# Side-chain changes in a minibinder against a ChsH2 OB-fold protein

A loop histidine is the landmark of this site on the bacterial ChsH2 C-terminal OB-fold domain-containing protein. Its loop mixes charged and hydrophobic residues and adjoins strands bearing aromatic side chains. A 72-residue minibinder covers this surface with its own strands and a helix.

Target sequence: MELLTRTETWNITYQHALGETASWFYVQLRDHGKLYGRRCPQSGRVLVPPRAFSDQTLEPTAEWVEVGPGGVIETFTIVYESFKHLPDPPYAFGYVRLDGADTALGGFFRGVDLSDPKAAAARLAVGTRVMTHFAPQRKGDISDLWFEVES

Starting design: GKYPTDLEFEEDSIALFVHEGGERYLVARFDKDKGTLSFFKDGDDPSEEGIIVPMTEDQGLQMLELLAAYIS

Predicted starting complex, target first:
């Protein structure tokens, strides 16, 4: 199993390894353009991203479930104000409940005209169907994907 | 992909910083008690946030990671 690392700085620069679960998820995204959730053995819920809390199991019987690439918008935010170092406005982000998942995945929305705030909010309204799009060259993090409203 | 970033984990918040010119600037913070993500203009006094978006703690961490990936 390939394990991925991320660099984080907290007053003192450090690196931490992603756990096996997170690494597997991002390897599938990087190498295959596919998204997976992990079924919680206690609740039966398919969690995306597959996050480990204090009691994550890496048991051989743990179930990975492919999710999406379609889904529905659960929340959205459209930014019209400039913030230094953030993307040039306007841009939109939010959370999408992918088909087969019981939690929502965060990402940017693209392919929507954001120039009229009322029209843009209507296009991204909660419950709207979207398709996940994947970058043609992927690096194994969440910037490898975005959401677009289904035509 | 222009600037290094880092996340600062504290008991009550998670903050995203960007590094530019030898200095560290606050970009966004998730407040665990309020359940809100805030954006900050130019790392100035955080007493006046620009955008405040309610979300869960898991969503807050996800969004900070998404912004970090876009900045880097």
């Amino acid at each position: 199993m390939e394990l991925l690392t991320r660099t984080e700085t907290w007053n003192i620069t450090y690196q931490h390894a992603l756990g096996e679960t997170a690494s597997w998820f991002y390897v599938q995204l990087r190498d295959h353009g596919k998204l997976y959730g992990r079924r919680c053995p206690q609740s039966g819920r398919v969690l995306v991203p597959p996050r480990a809390f204090s009691d994550q199991t890496l048991e051989p019987t743990a179930e990975w479930v492919e999710v999406g690439p379609g889904g529905v918008i659960e929340t959205f935010t459209i930014v019209y104000e400039s913030f230094k170092h953030l993307p040039d406005p306007p841009y939109a982000f939010g959370y999408v409940r992918l088909d087969g998942a019981d939690t929502a995945l965060g990402g940017f929305f693209r392919g929507v005209d954001l120039s009229d705030p009322k029209a843009a909010a209507a296009r991204l309204a909660v419950g709207t169907r979207v398709m996940t799009h994947f970058a043609p060259q992927r690096k194994g993090d969440i910037s490898d994907l975005w959401f677009e409203v289904e035509s | 992909g222009k600037y290094p970033t880092d996340l600062e984990f504290e008991e009550d918040s998670i903050a995203l910083f960007v590094h530019e010119g030898g200095e560290r600037y606050l970009v966004a913070r998730f407040d665990k008690d309020k359940g809100t993500l805030s954006f900050f203009k130019d790392g100035d006094d955080p007493s006046e946030e620009g955008i405040i978006v309610p979300m869960t703690e898991d969503q807050g961490l996800q969004m900070l990671e998404l912004l970090a990936a876009y900045i880097s």

All structures and binding outcomes here are computational predictions, not measurements. Each variant is built on and compared with the current lead, initially the starting design.

## Met63→Asn and Leu66→Asn

On the binder's helix, Met63 rests against target Phe93 and Tyr95, and Leu66 against target Gly107, Phe108 and Ile142. With asparagine at both positions, a weaker binder is expected. The amides hydrogen-bond to target Tyr95 and the Gly106 backbone, but probably cannot repay the lost hydrophobic packing.

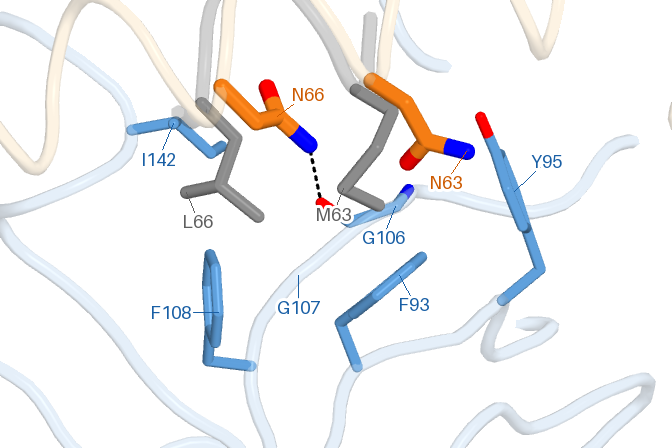
Met63→Asn and Leu66→Asn, with old side chains gray, new ones orange, and target residues, including Phe93, Tyr95 and Phe108, blue. Throughout, dashed lines are the polar contacts of just the one model drawn; a bond that most other predictions lack is treated as absent in the text.

## Thr5→Val and Leu67→Met

Binder Thr5, on the first strand, has no stable target contact, while helix residue Leu67 touches target Leu86. This variant is expected to be a stronger binder and becomes the current lead. Met67 keeps Leu86 and adds target Phe93 and Phe108. Its longer, flexible chain is the likelier cause, since Val5 finds no partner, though neither change is tested alone.

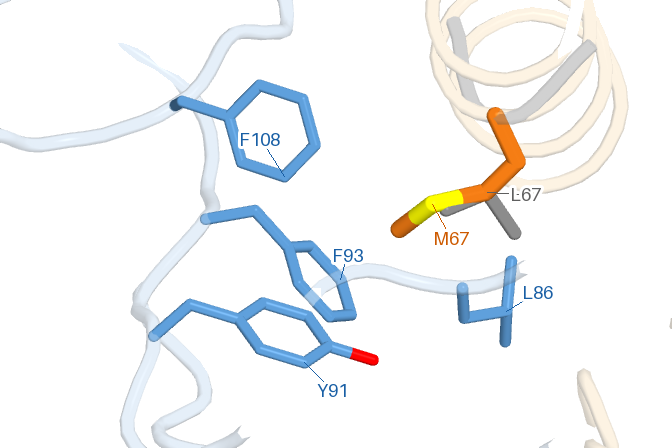
Leu67→Met among target Leu86, Phe93 and Phe108.

## Glu20→Gly and Ile71→Leu

Binder Glu20 forms a salt bridge with target Lys84 and a hydrogen bond to the landmark His85, which binder Ile71 also touches. A much weaker binder is predicted. Gly20 loses both interactions and Leu71 moves to target Leu86, apparently loosening the hold on the histidine.

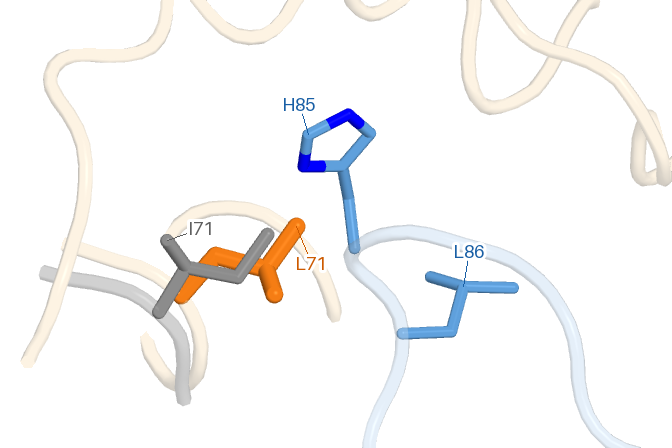
Ile71→Leu beside target His85 and Leu86.

## Phe9→Met and Phe39→Leu

In the binder's strands, Phe9 has no lasting target contact, whereas Phe39 nestles among target Phe83, Leu86 and Phe93. The pair is expected to give a weaker binder. Met9 stays unengaged and Leu39 falls short of Phe93, suggesting that leucine underfills this hydrophobic patch.

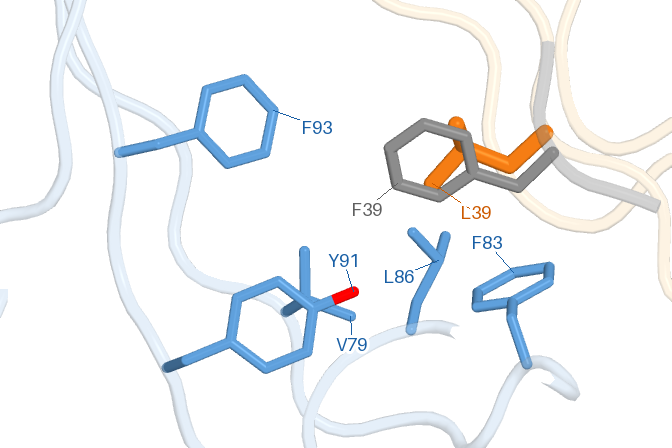
Phe39→Leu facing target Phe83, Leu86 and Phe93.

## Phe39→Ser and Gln62→Asn

The same binder ring changes along with helix residue Gln62, which lies against target Pro49 and Tyr95 and hydrogen-bonds to the target backbone at Ala104 and Gly106. The prediction is a far weaker binder. In a shifted pose, Ser39 retains only target Phe83 and Asn62 only the Gly106 bond. Both seem too short.

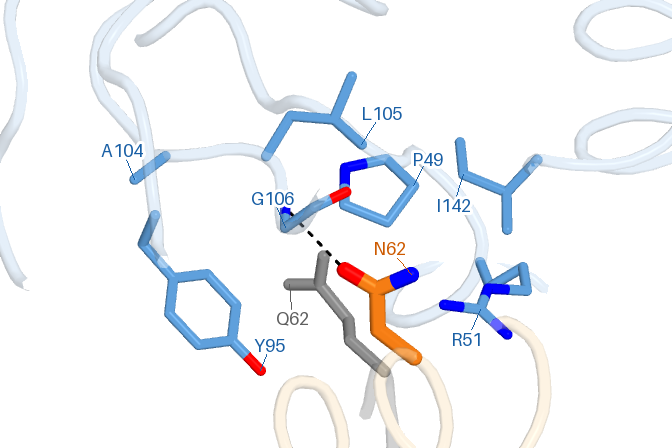
Gln62→Asn near target Pro49, Tyr95, Ala104 and Gly106.

## Glu49→Tyr and Gly50→Thr

Binder loop residue Glu49 lacks a regular partner, and neighbouring Gly50 grazes target Glu81 and Phe83. Predicted binding is essentially unchanged, so the current lead stays. Tyr49 meets Phe83, but the binder shifts and its Ile51 exchanges target Val79 and Phe83 for Thr77 and Phe93. Gains and losses may cancel.

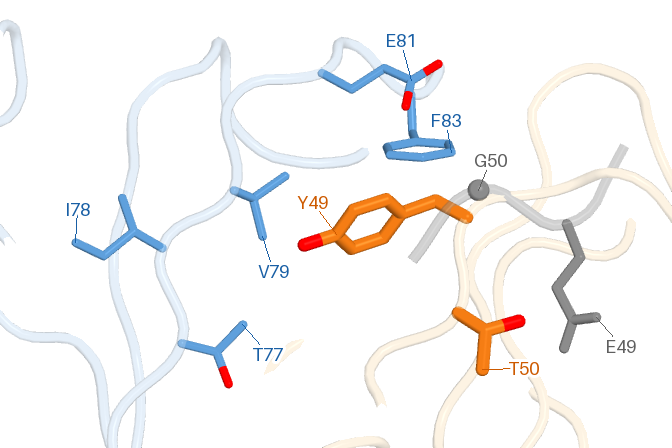
Glu49→Tyr and Gly50→Thr near target Glu81 and Phe83, with the old binder overlaid on the new pose.

## Val18→Phe and Phe39→His

Binder Val18 touches target His85, and binder Phe39 occupies the adjacent hydrophobic patch. This variant is expected to be a much weaker binder. It cannot be placed reliably on the target, so crowding by Phe18 and a poor fit for polar His39 remain conjectures.

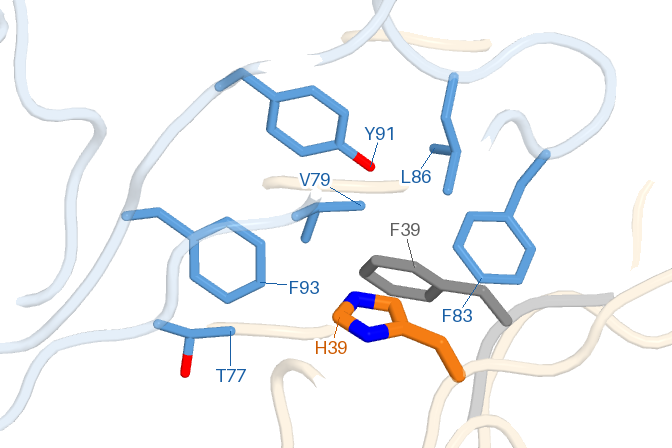
Phe39→His with target Phe83, Leu86 and Phe93.

## Phe40→Glu and Met63→Asn

Binder Phe40 only brushes target Phe83, while binder Met63 covers target Phe93, Tyr95 and Gly106. Expected binding falls sharply. Glu40 remains marginal, Asn63 again hydrogen-bonds to Tyr95, and bonds to the target backbone at Ser82 and Ala104 disappear. Position 63 probably favours a nonpolar residue, and Glu40 may unsettle the binder's fold.

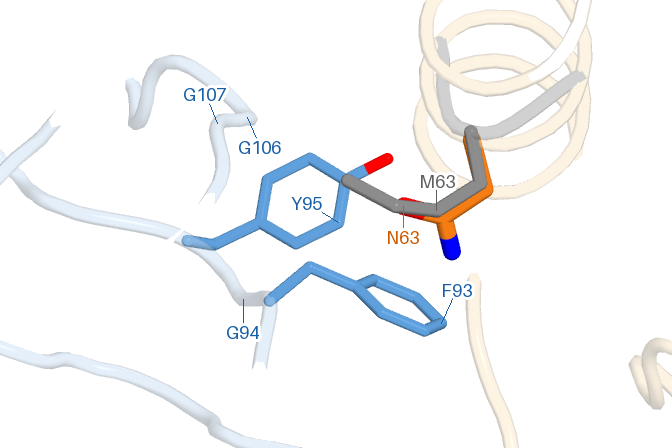
Met63→Asn against target Phe93, Tyr95 and Gly106.

## Phe9→Glu and Ala69→Glu

Binder Phe9 has no consistent partner, and helix residue Ala69 skims target Lys139, Asp141, Ile142 and Ser143. With both turned to glutamate, a far weaker binder is expected. Glu69 presses against Asp141, making charge repulsion a plausible cause. Glu9 gains no contact, so its share is unclear.

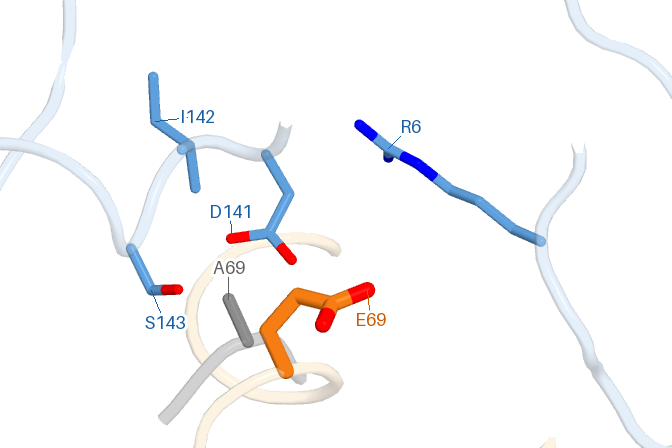
Ala69→Glu beside target Asp141, Ile142 and Ser143.

## Phe39→Asp and Lys41→Arg

Near binder Phe39 and its hydrophobic patch, binder Lys41 lies along target Phe83, pairs with target Glu81 and hydrogen-bonds to the Ser82 backbone. The variant is predicted to be a much weaker binder. No dependable pose emerges, although burying aspartate among nonpolar side chains would presumably be costly.

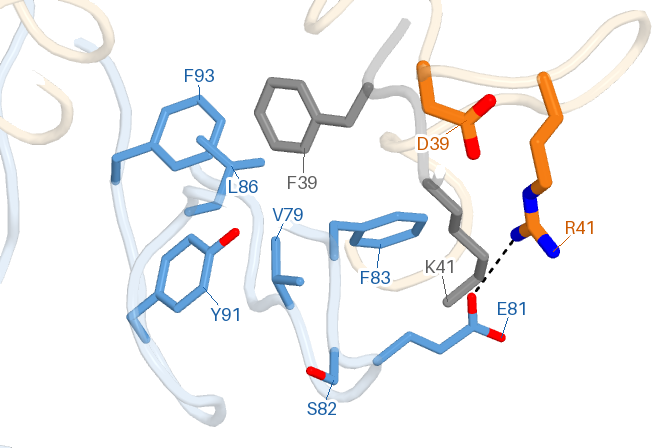
Phe39→Asp and Lys41→Arg with target Glu81, Ser82, Phe83 and Phe93.

## Val18→Ala and Glu20→Lys

Both residues, on the binder's second strand, touch target His85, and Glu20 also pairs with target Lys84. A weaker binder is expected. Ala18 and Lys20 still reach the histidine, but the hydrogen bond and salt bridge are gone, suggesting that proximity alone is insufficient.

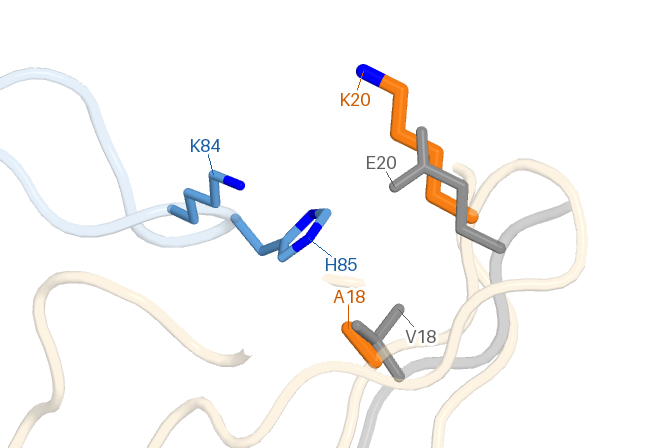
Val18→Ala and Glu20→Lys at target Lys84 and His85.

## Ile51→Leu and Val53→Leu

On the binder's fifth strand, Ile51 contacts target Val79 and Phe83, while Val53 scarcely reaches target Thr77. The two leucines are expected to make a stronger binder, and both enter the current lead. Leu51 keeps the same partners, and Leu53 settles against target Thr77 and Phe93. Filling spare hydrophobic space may explain the gain, though the two changes are not separated.

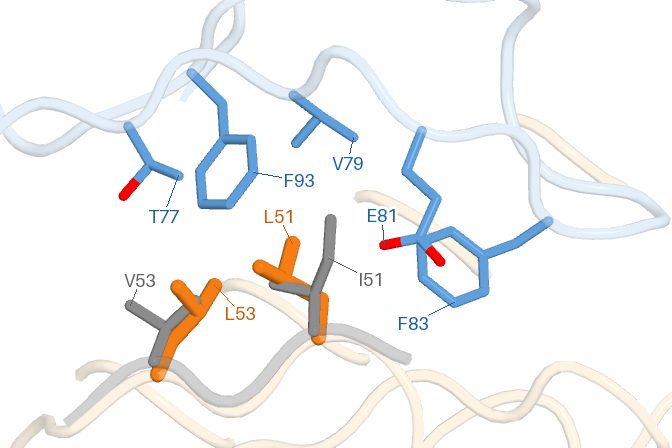
Ile51→Leu and Val53→Leu over target Thr77, Val79, Phe83 and Phe93.

## Leu7→Asp and Leu51→Trp

In the current lead, binder Leu7 shares a backbone hydrogen bond with target Thr9, and binder Leu51 sits on target Val79 and Phe83. Replacing them is expected to yield a weaker binder. Trp51 keeps those partners, but Asp7 approaches target Glu8, and binder Phe9 loses its recently acquired contacts with target Glu8 and Trp10. Repulsion may lift this edge away.

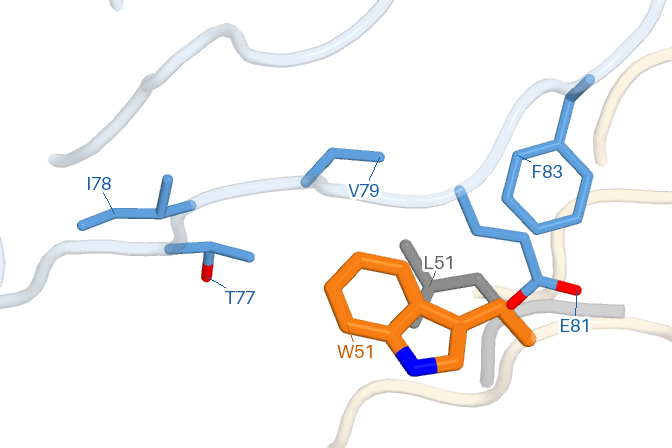
Leu51→Trp beside target Val79 and Phe83.

## Tyr25→Trp and Val27→Ile

On the binder's third strand, Tyr25 now has no persistent target contact, and Val27 touches target Leu86. The variant is expected to bind about equally well and is not retained. Trp25 remains unengaged, while Ile27 adds target His85, apparently to little effect.

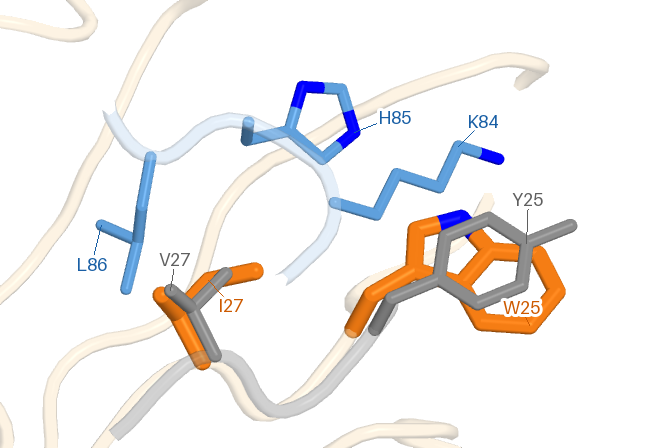
Tyr25→Trp and Val27→Ile near target Lys84, His85 and Leu86.

## Gln59→Trp and Tyr70→Thr

Along the binder's helix, Gln59 meets target Tyr95 through packing and a backbone hydrogen bond, and Tyr70 covers target Leu86 and Pro87. A much weaker binder is predicted. Trp59 keeps Tyr95 and adds target Thr75, but Thr70 loses Leu86 and the pose shifts. Adding bulk at one end and removing it at the other may unseat the helix.

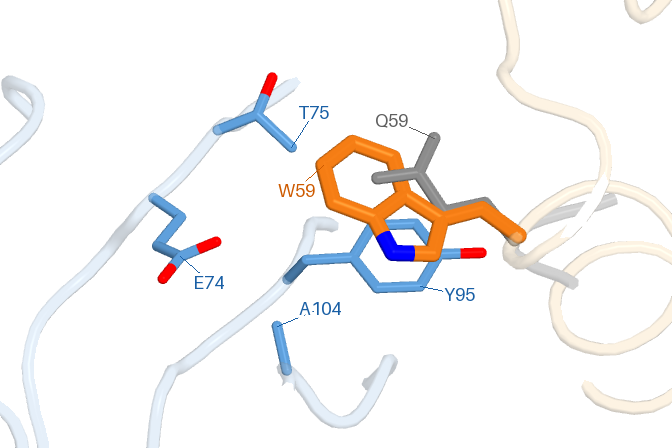
Gln59→Trp beside target Thr75 and Tyr95.

## Glu20→Asp and Ser47→Thr

Binder Glu20 engages target Lys84 and His85, whereas binder loop residue Ser47 has no settled partner. Expected binding stays about level, and the current lead stands. Thr47 gains no contact, and Asp20 gives up the salt bridge but keeps the histidine hydrogen bond. Alongside the glycine and lysine variants, this suggests that the hydrogen bond matters more.

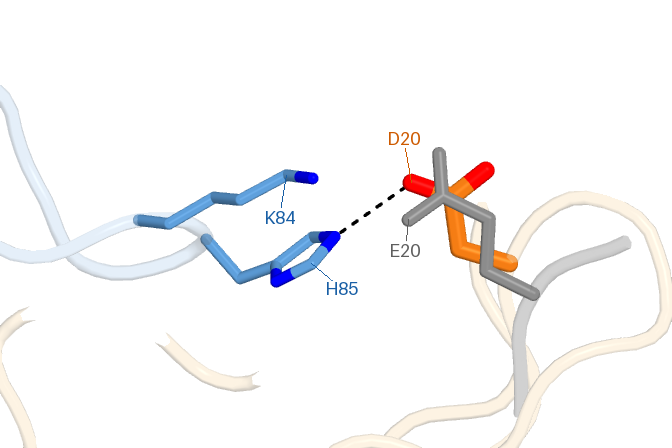
Glu20→Asp at target Lys84 and His85.

## Lys2→Gly and Tyr25→Trp

Neither binder residue, one in a loop and one on a strand, holds a contact with the target. A binder of similar strength is expected, and the changes are not kept. The replacements are equally unengaged, which probably explains the tolerance.

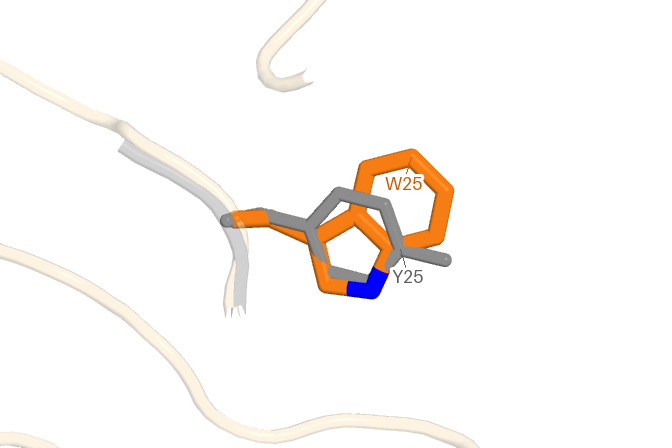
Tyr25→Trp, with no target residue near enough to draw.

## Phe39→Met and Leu66→Phe

Binder Phe39 spans target Phe83, Leu86 and Phe93, and binder Leu66 fits against target Gly107, Phe108 and Ile142. This variant is expected to be a weaker binder. Met39 keeps only Phe83, while Phe66 trades Gly107 and Phe108 for Phe93, which binder Leu53 no longer touches. Shape seems to matter as well as hydrophobicity.

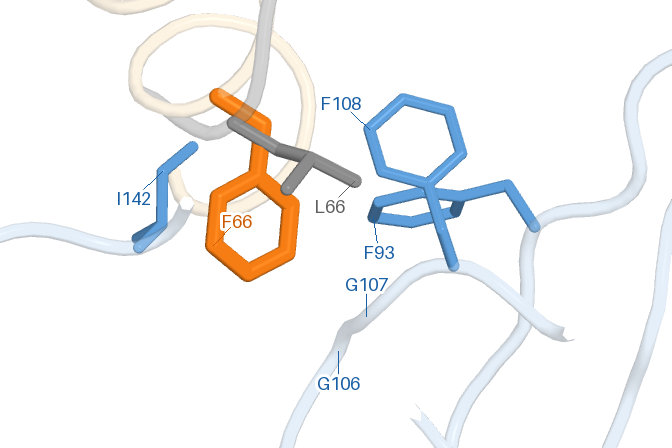
Leu66→Phe among target Phe93, Gly107, Phe108 and Ile142.

## The final design and the preferences of the site

The best design carries Thr5→Val, Ile51→Leu, Val53→Leu and Leu67→Met. It is expected to be a much stronger binder than the starting design, and its interface is modelled with confidence.

Final design: GKYPVDLEFEEDSIALFVHEGGERYLVARFDKDKGTLSFFKDGDDPSEEGLILPMTEDQGLQMLELMAAYIS

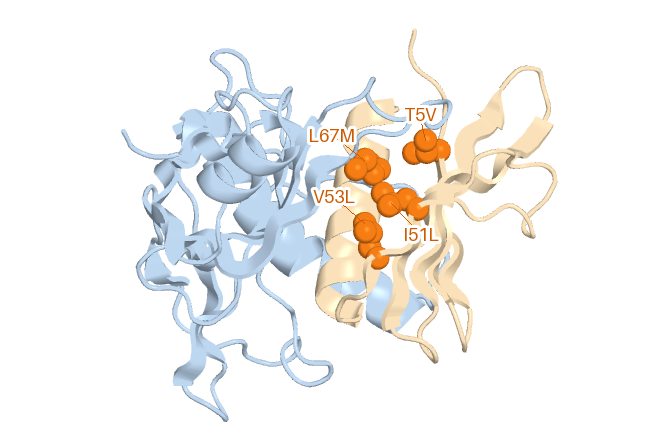
The final complex, with the target pale blue, the binder pale orange and side chains that differ from the start as orange spheres.

Because changes come in pairs, preferences at single positions are inferences. The predictions favour a closely fitted hydrophobic centre over target Phe83, Leu86, Phe93 and Phe108, with the binder supplying phenylalanine at 39, leucines at 51, 53 and 66, and methionines at 63 and 67. Around it, they favour an acidic residue at binder position 20 that hydrogen-bonds to target His85, and the retention of binder Lys41 at target Glu81, Gln62 at the target backbone and Tyr70 over target Leu86 and Pro87.

Binder positions 2, 25 and 47 appear tolerant. The predictions argue against small or polar residues in the centre, redistributing bulk along the helix, and acids at binder positions 7 and 69, which face target Glu8 and Asp141.